# Tuning a nanobody against an eL8/eL30/eS12/Gadd45 domain protein

The target is a ribosomal protein eL8/eL30/eS12/Gadd45 domain-containing protein from Lactobacillales.

Target sequence: MESIDKKKALNLLGMATRARKLISGEEQVLQSIQKEKVNLVICTTNSSENTVKKIKNKCEYYEIPFIQQFTTEEVSQAIGKQRSIIAIADQGFTKSLMKMKGFNDMNE

Starting nanobody, numbered sequentially along its chain: EVQLVESGGGLVQPGRSLTLSCAASGFTISGKYMGWYRQAPGKQRELVAAIWGRVTDAADSVKGRFTISRDNAKNSIYLQMNSLRPEDTALYYCAALLGLSTWDYWGQGTQVTVSS

All structures here are computed, and each effect reflects a prediction model's assessment of the interface, not a measurement.

## CDR3 and CDR2 along the target's C-terminal region

What does Leu97Ile do in the binder's CDR3, where the leucine rests against target Asn104? The variant scores about level with the starting design, which remains the running best. The pose shifts: Ile97 meets target Phe103, and binder framework residues Tyr37 and Arg45 reach target Met106. The two similar side chains seem to support comparable arrangements.

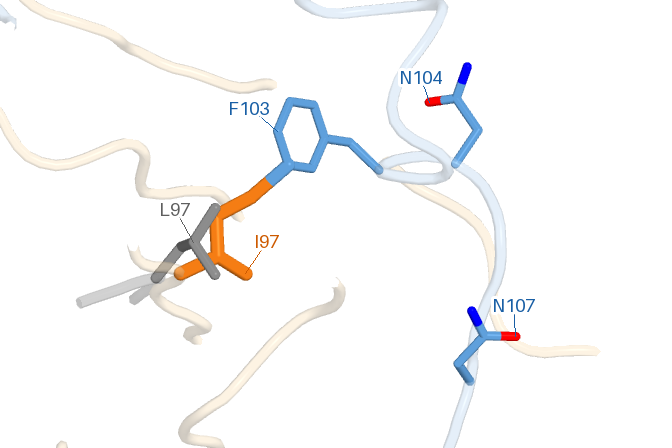
Leu97Ile near target Phe103, Asn104 and Asn107, with the old side chain gray, the new one orange and target residues blue. In every panel, a dashed line is a polar contact in that particular model; a bond that most other predictions lack is treated as absent in the text.

How does the binder respond to Asp57Glu with Leu97Thr? Asp57 in CDR2 lies against target Lys95 and forms a salt bridge with Lys99, while Leu97 touches target Asn104. Predicted binding is essentially unchanged, and neither mutation is kept. Glu57 preserves the salt bridge and Thr97 only grazes Asn104, suggesting that the leucine's contact matters little.

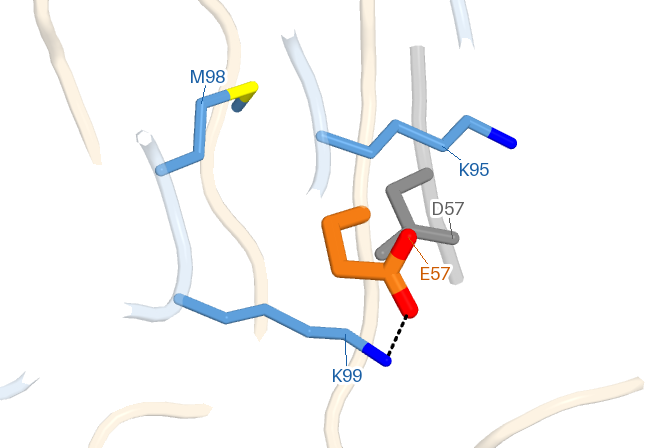
Asp57Glu beside target Lys95, Met98 and Lys99.

What follows from Gly53Tyr, at a CDR2 position that just brushes target Pro65? The result is a poorer predicted binder, so the glycine stays. No reliable pose emerges, but a plausible explanation is that the ring lacks room, or that the loop needs glycine's backbone freedom.

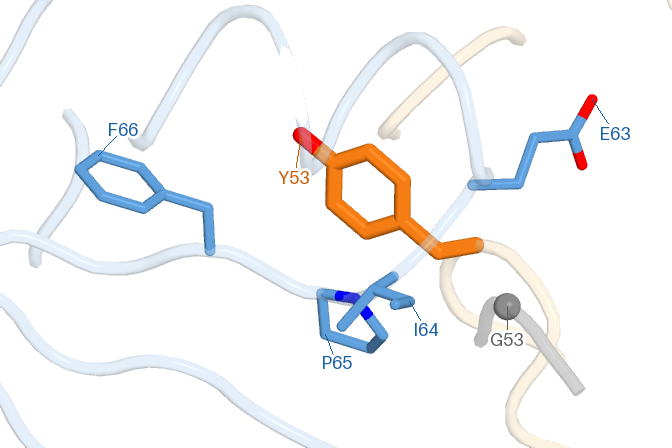
Gly53Tyr with target Glu63, Ile64, Pro65 and Phe66.

What if Ala50Phe in CDR2 is paired with Ser101His in CDR3? Ala50 has only slight contact with target Met98, as does Ser101 with target Asn104 and Asp105. The modelled interface deteriorates sharply, and the pair is dropped. The binder cannot be placed with confidence. Phenylalanine might crowd the base of CDR2, though either mutation could be responsible.

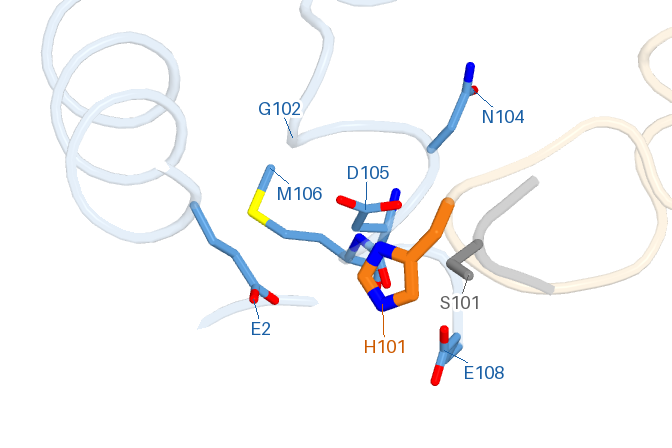
Ser101His, laid onto the earlier pose, near target Asn104, Asp105 and Met106.

Where do Arg54Gly and Ser101Ile lead? Arg54 in CDR2 forms a salt bridge with target Glu36, and Ser101 skims target Asn104 and Asp105. This variant scores far below the running best and is set aside. Its pose is uncertain. Glycine cannot supply the charge pair, a likely cost that this round cannot separate from the effect of isoleucine.

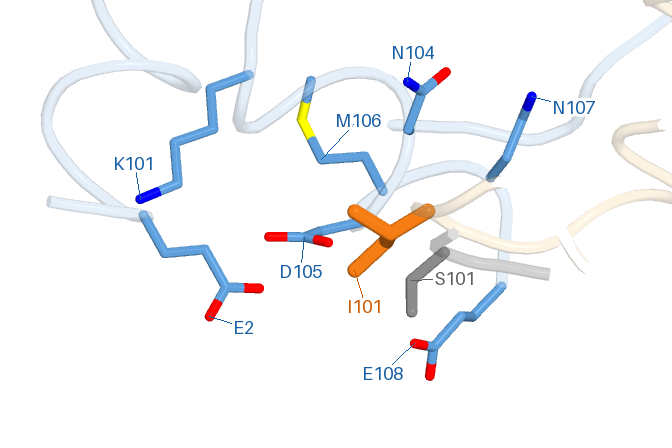
Ser101Ile, overlaid on the earlier pose, with target Lys101, Asn104 and Asp105.

How does Gly53Tyr fare alongside Ser101Arg? The glycine lightly touches target Pro65, and the serine target Asn104 and Asp105. The combination is expected to be a weaker binder and is not retained. There is no dependable pose to inspect, but the tyrosine alone has a similar effect, so it may account for the loss.

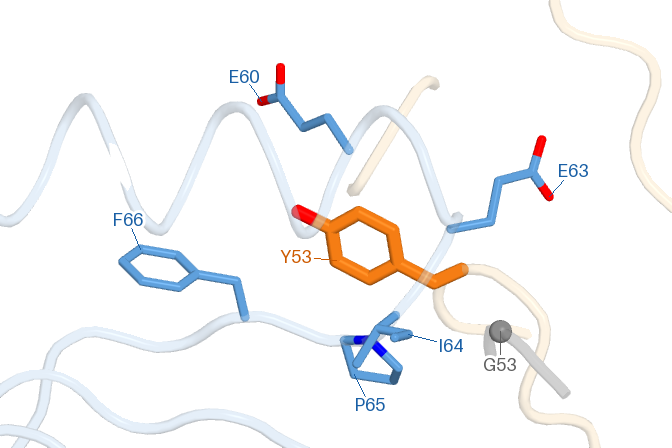
Gly53Tyr near target Glu60, Glu63 and Pro65.

## CDR2 and the surface around target Pro65 and Met98

What happens with Trp52Ser, when the binder's tryptophan lies across target Leu40, Pro65, Ile67, Met98 and Phe103? The mutation is predicted to destabilize the complex greatly, and Trp52 stays. No convincing placement is found for the variant. A small, polar serine probably leaves uncovered the hydrophobic patch that the broad indole ring buries.

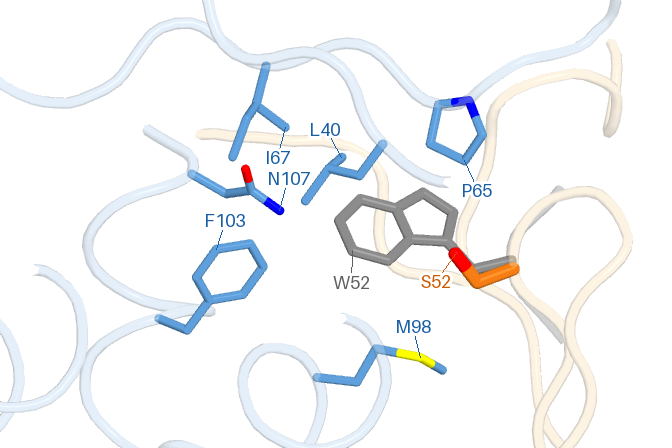
Trp52Ser, placed on the earlier pose, among target Leu40, Pro65, Ile67, Met98 and Phe103.

What comes of the neighbouring CDR2 mutations Val55Thr and Thr56Trp? Val55 nestles among target Asn39, Gln91, Thr94, Lys95 and Met98, whereas Thr56 hardly reaches Lys95. The pair scores below the running best and is discarded. With the pose unresolved, either a hydroxyl in valine's snug site or the bulky ring next door could be to blame.

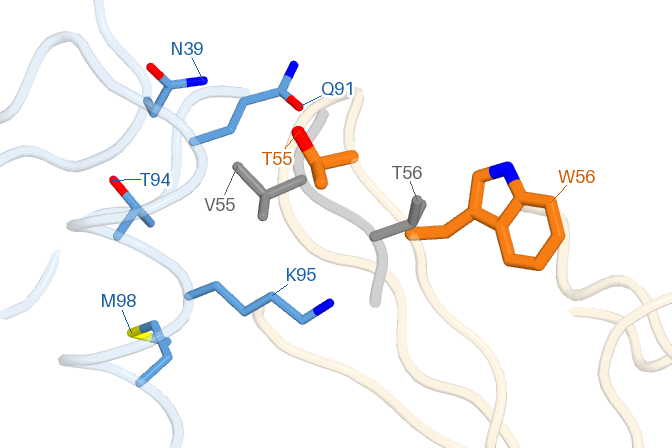
Val55Thr and Thr56Trp beside target Asn39, Gln91, Thr94, Lys95 and Met98.

And if two binder glycines change, through Gly53Leu and Gly99Asn? Gly53 sits at the edge of target Pro65, and Gly99 in CDR3 grazes target Asn107. A much poorer predicted binder results, leaving the starting design as the running best. New contacts cannot be assigned. The loss fits a need for glycine at position 53, although Asn99 may contribute.

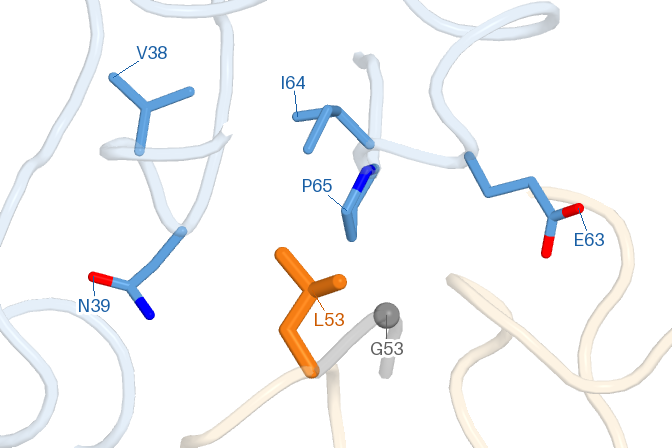
Gly53Leu near target Val38, Asn39 and Pro65.

## The CDR3 and CDR1 edges

What is the effect of Ser101Asp alone, at the CDR3 serine that skirts target Asn104 and Asp105? The modelled interface improves, and this variant becomes the running best. In a shifted pose, the backbone of Asp101 hydrogen-bonds to target Lys101. Binder Tyr33 gains contact with that lysine and a hydrogen bond to the backbone of target Gly102, which binder Leu47 also touches. Meanwhile, Trp52 loses target Phe103 and binder Leu97 loses target Asn104. The benefit may come from this overall reseating, since no salt bridge appears for the aspartate.

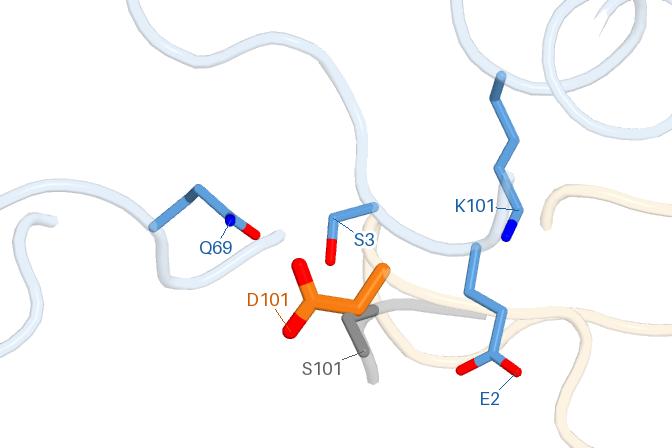
Ser101Asp near target Glu2, Ser3, Gln69 and Lys101, with the old binder laid onto the new pose.

What does Ser30Arg bring to CDR1, where the serine rests on target Glu63? The variant is expected to bind more weakly than the running best, so Ser30 remains. Arg30 does form a salt bridge with Glu63, but the pose moves, and binder Tyr33 and Leu47 lose their new contacts around target Lys101 and Gly102. The charge pair apparently fails to repay what is lost elsewhere.

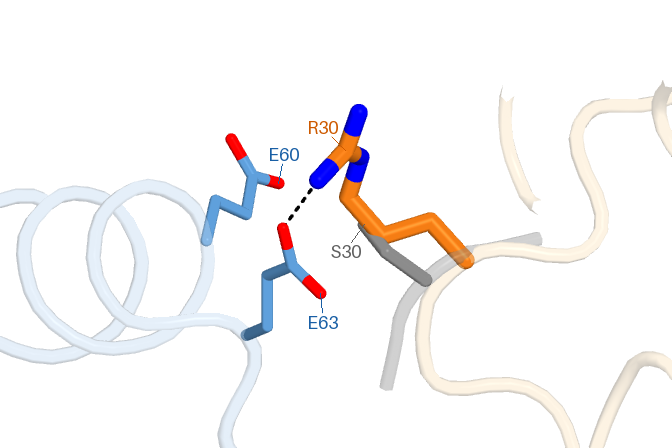
Ser30Arg beside target Glu60 and Glu63.

## CDR2 and its neighbours

How do Gly53Arg and Asp57Ser act together? Gly53 is marginally in contact with target Pro65, while Asp57 touches target Lys95 and pairs with Lys99. They are predicted to destabilize the complex severely and are not carried forward. The pose is unreliable. Serine gives up the charge, and arginine may crowd position 53 as other large residues seem to.

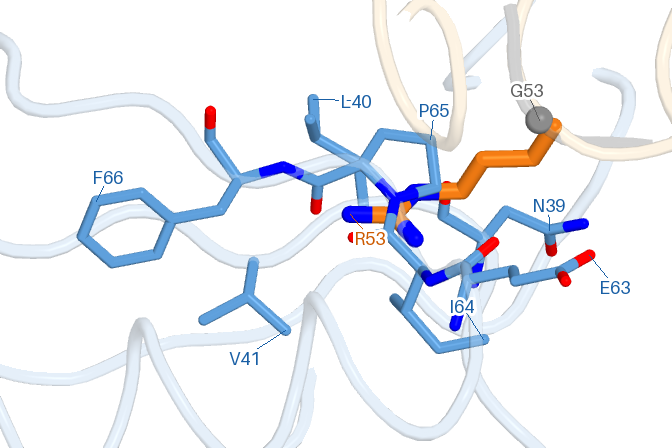
Gly53Arg, superimposed on the earlier pose, near target Asn39, Leu40 and Pro65.

What about two phenylalanines, from Ser30Phe and Gly53Phe? Ser30 lies against target Glu63, and Gly53 only brushes target Pro65. The design scores far below the running best and is dropped. It has no trustworthy pose. Replacing Gly53 again accompanies a loss, though a nonpolar ring beside the acidic Glu63 may also be unfavorable.

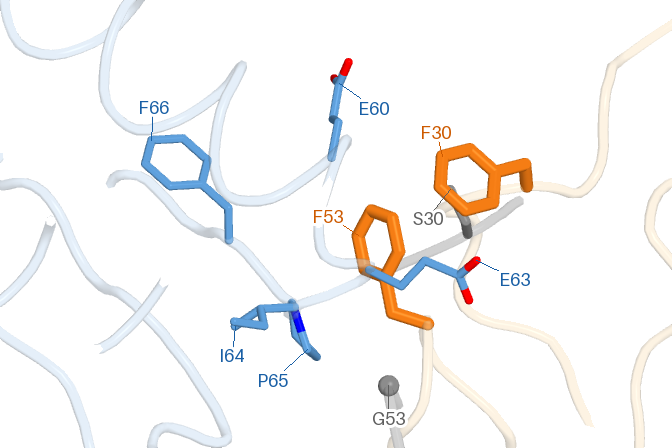
Ser30Phe and Gly53Phe with target Glu60, Glu63, Pro65 and Phe66.

How does the complex take Tyr33Gln with Ile51Trp? Tyr33 in CDR1 leans on target Met98 and Lys101 and hydrogen-bonds to the backbones of target Met98 and Gly102. Ile51 in CDR2 scarcely meets Met98. The modelled interface deteriorates greatly, so both original residues stay. Without a clear pose, losing the tyrosine's contacts and disturbing CDR2 with a large ring are both plausible causes.

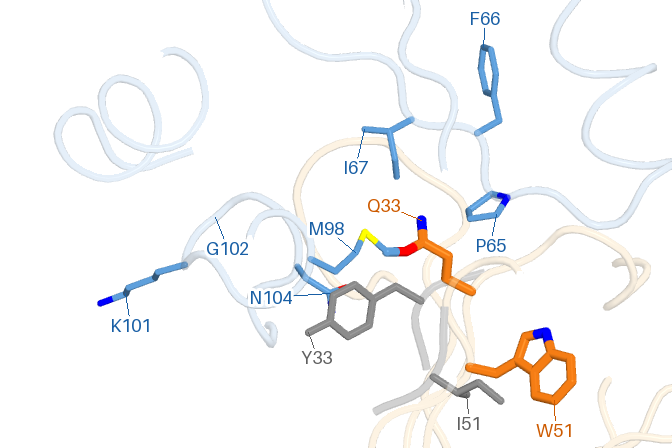
Tyr33Gln and Ile51Trp near target Pro65, Met98, Lys101 and Gly102.

What does Val55Gln do in the site lined by target Asn39, Gln91, Thr94, Lys95 and Met98? It gives a far poorer predicted binder, and valine is retained. The new contacts cannot be read with confidence. Although several lining residues are polar, the site seems to favor a compact nonpolar group, which also fits the earlier round containing Val55Thr.

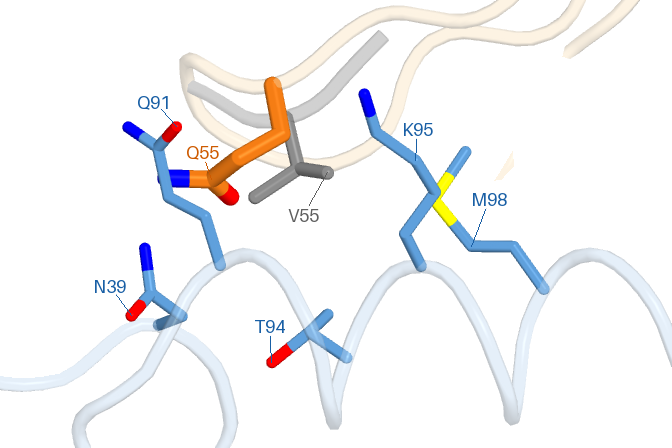
Val55Gln, laid onto the earlier pose, among target Asn39, Gln91, Thr94, Lys95 and Met98.

## Across all three loops

What results from Gly31Asn, Asp57Ala and Trp103Pro, one in each CDR? Gly31 grazes target Glu63, Pro65 and Phe66. Asp57 contacts target Lys95 and forms the salt bridge with Lys99, and Trp103 lightly touches target Lys101 and Asp105.

The variant is expected to be a stronger binder, and all three mutations join Ser101Asp in the running best. Asn31 lies against target Glu60, Glu63 and Ile64 and hydrogen-bonds to the Ile64 backbone. Ala57 meets target Phe103, Pro103 has no consistent target contact, and binder Asp101 loses its bond to target Lys101. Asparagine's amide offers a plausible source of the gain, but no mutation is isolated. The salt bridge at position 57 appears dispensable in this combination.

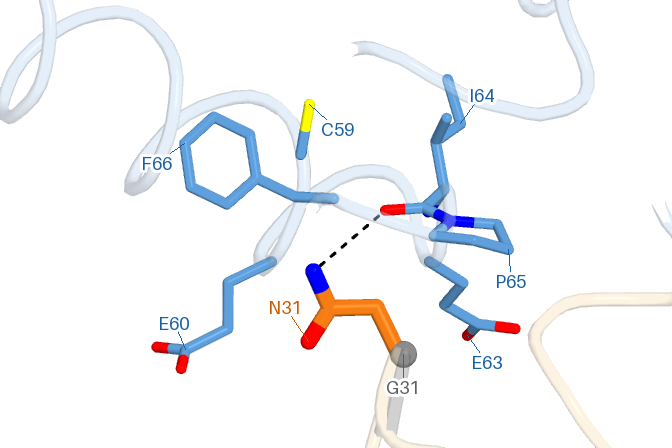
Gly31Asn beside target Glu60, Glu63 and Ile64.

How does Trp52Val perform, now that the tryptophan covers target Leu40, Pro65, Ile67, Thr94, Leu97 and Met98? It scores far below the running best and is rejected. No credible pose is obtained. Taken with the serine result, this suggests that being hydrophobic is not enough, and that the patch needs the ring's breadth.

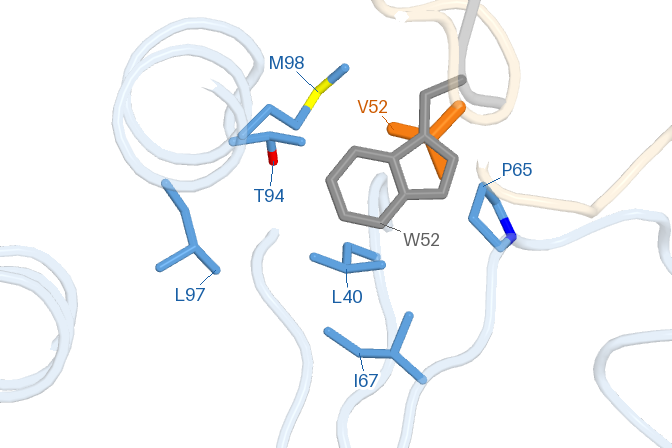
Trp52Val among target Leu40, Pro65, Ile67, Thr94, Leu97 and Met98.

What changes with Tyr33Arg and Ile51Gln? In the running best, Tyr33 rests on target Met98, which Ile51 only just reaches. Predicted binding is much weaker, and the pair is discarded. Arg33 instead contacts target Phe103 and hydrogen-bonds to its backbone, while Gln51 stays at the fringe of Met98. The new bond may not replace aromatic packing on methionine, or the polar glutamine may unsettle CDR2.

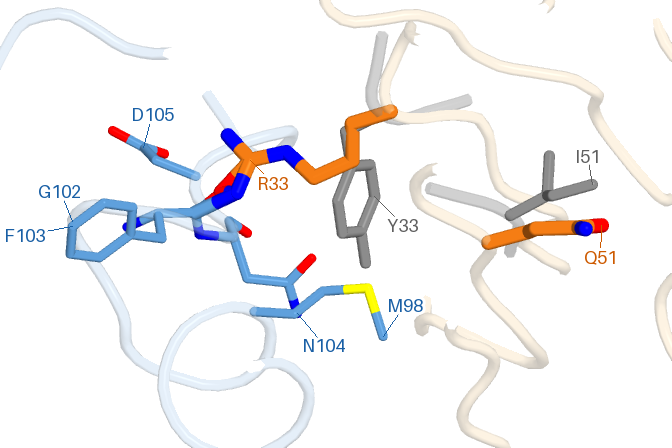
Tyr33Arg and Ile51Gln near target Met98, Gly102 and Phe103.

What happens when Leu97Gly and Thr102Gly remove two side chains from CDR3? Binder Leu97 now lies against target Lys101, which Thr102 touches faintly. The modelled interface improves greatly, making this the running best. Gly97 has no persistent target contact, and binder Gly102 merely brushes target Gly102 and Phe103. The pose shifts, however, bringing binder Leu100 onto target Phe103 and binder Lys63 near target Lys99, a potentially repulsive pairing. The glycines may give the loop room or freedom to settle differently, though neither can be credited alone.

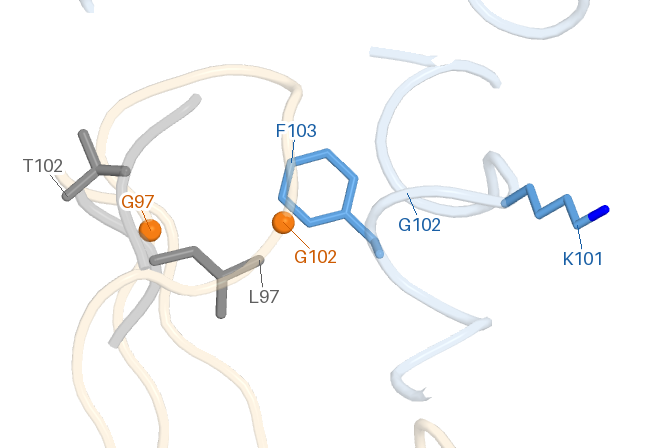
Leu97Gly and Thr102Gly with target Lys101, Gly102 and Phe103.

## The whole interface

The best design overall carries Gly31Asn, Asp57Ala, Leu97Gly, Ser101Asp, Thr102Gly and Trp103Pro. It is a far better predicted binder than the start, with a confidently modelled interface.

Final sequence: EVQLVESGGGLVQPGRSLTLSCAASGFTISNKYMGWYRQAPGKQRELVAAIWGRVTAAADSVKGRFTISRDNAKNSIYLQMNSLRPEDTALYYCAAGLGLDGPDYWGQGTQVTVSS

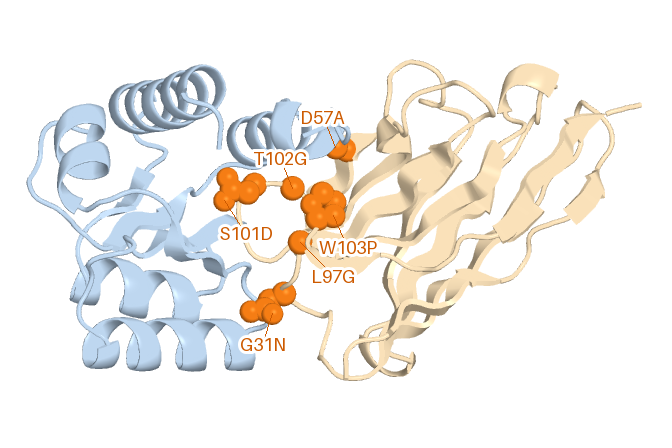
The final complex, with the target pale blue, the binder pale orange and side chains that differ from the start as orange spheres.

The predictions favor a hydrophobic centre built around target Met98. The binder supplies a broad aromatic Trp52 over target Leu40, Pro65, Ile67 and Met98, and a compact Val55 in the adjoining site. Tyr33 against target Met98 and Phe103 also appears worth keeping, although it is only ever replaced alongside Ile51.

At the polar rim, the favored design uses hydrogen-bonding side chains: Asn31 to the backbone of target Ile64, Arg54 to the backbone of target Glu36, and framework Asn72 to target Glu63. In CDR3, the predictions favor aspartate at 101 and the glycine pair at 97 and 102. In that setting, Asp101 bonds to the backbone of target Met1, and Leu100 lies among target Met1, Ile67, Gln69, Phe70 and Phe103. Binder Tyr37, Arg45, Pro103 and Trp106 gather around target Met106.

The predictions argue against shrinking Trp52, making Val55 polar or putting a large side chain in place of Gly53. They also disfavor Arg30, whose added salt bridge comes with the loss of contacts elsewhere.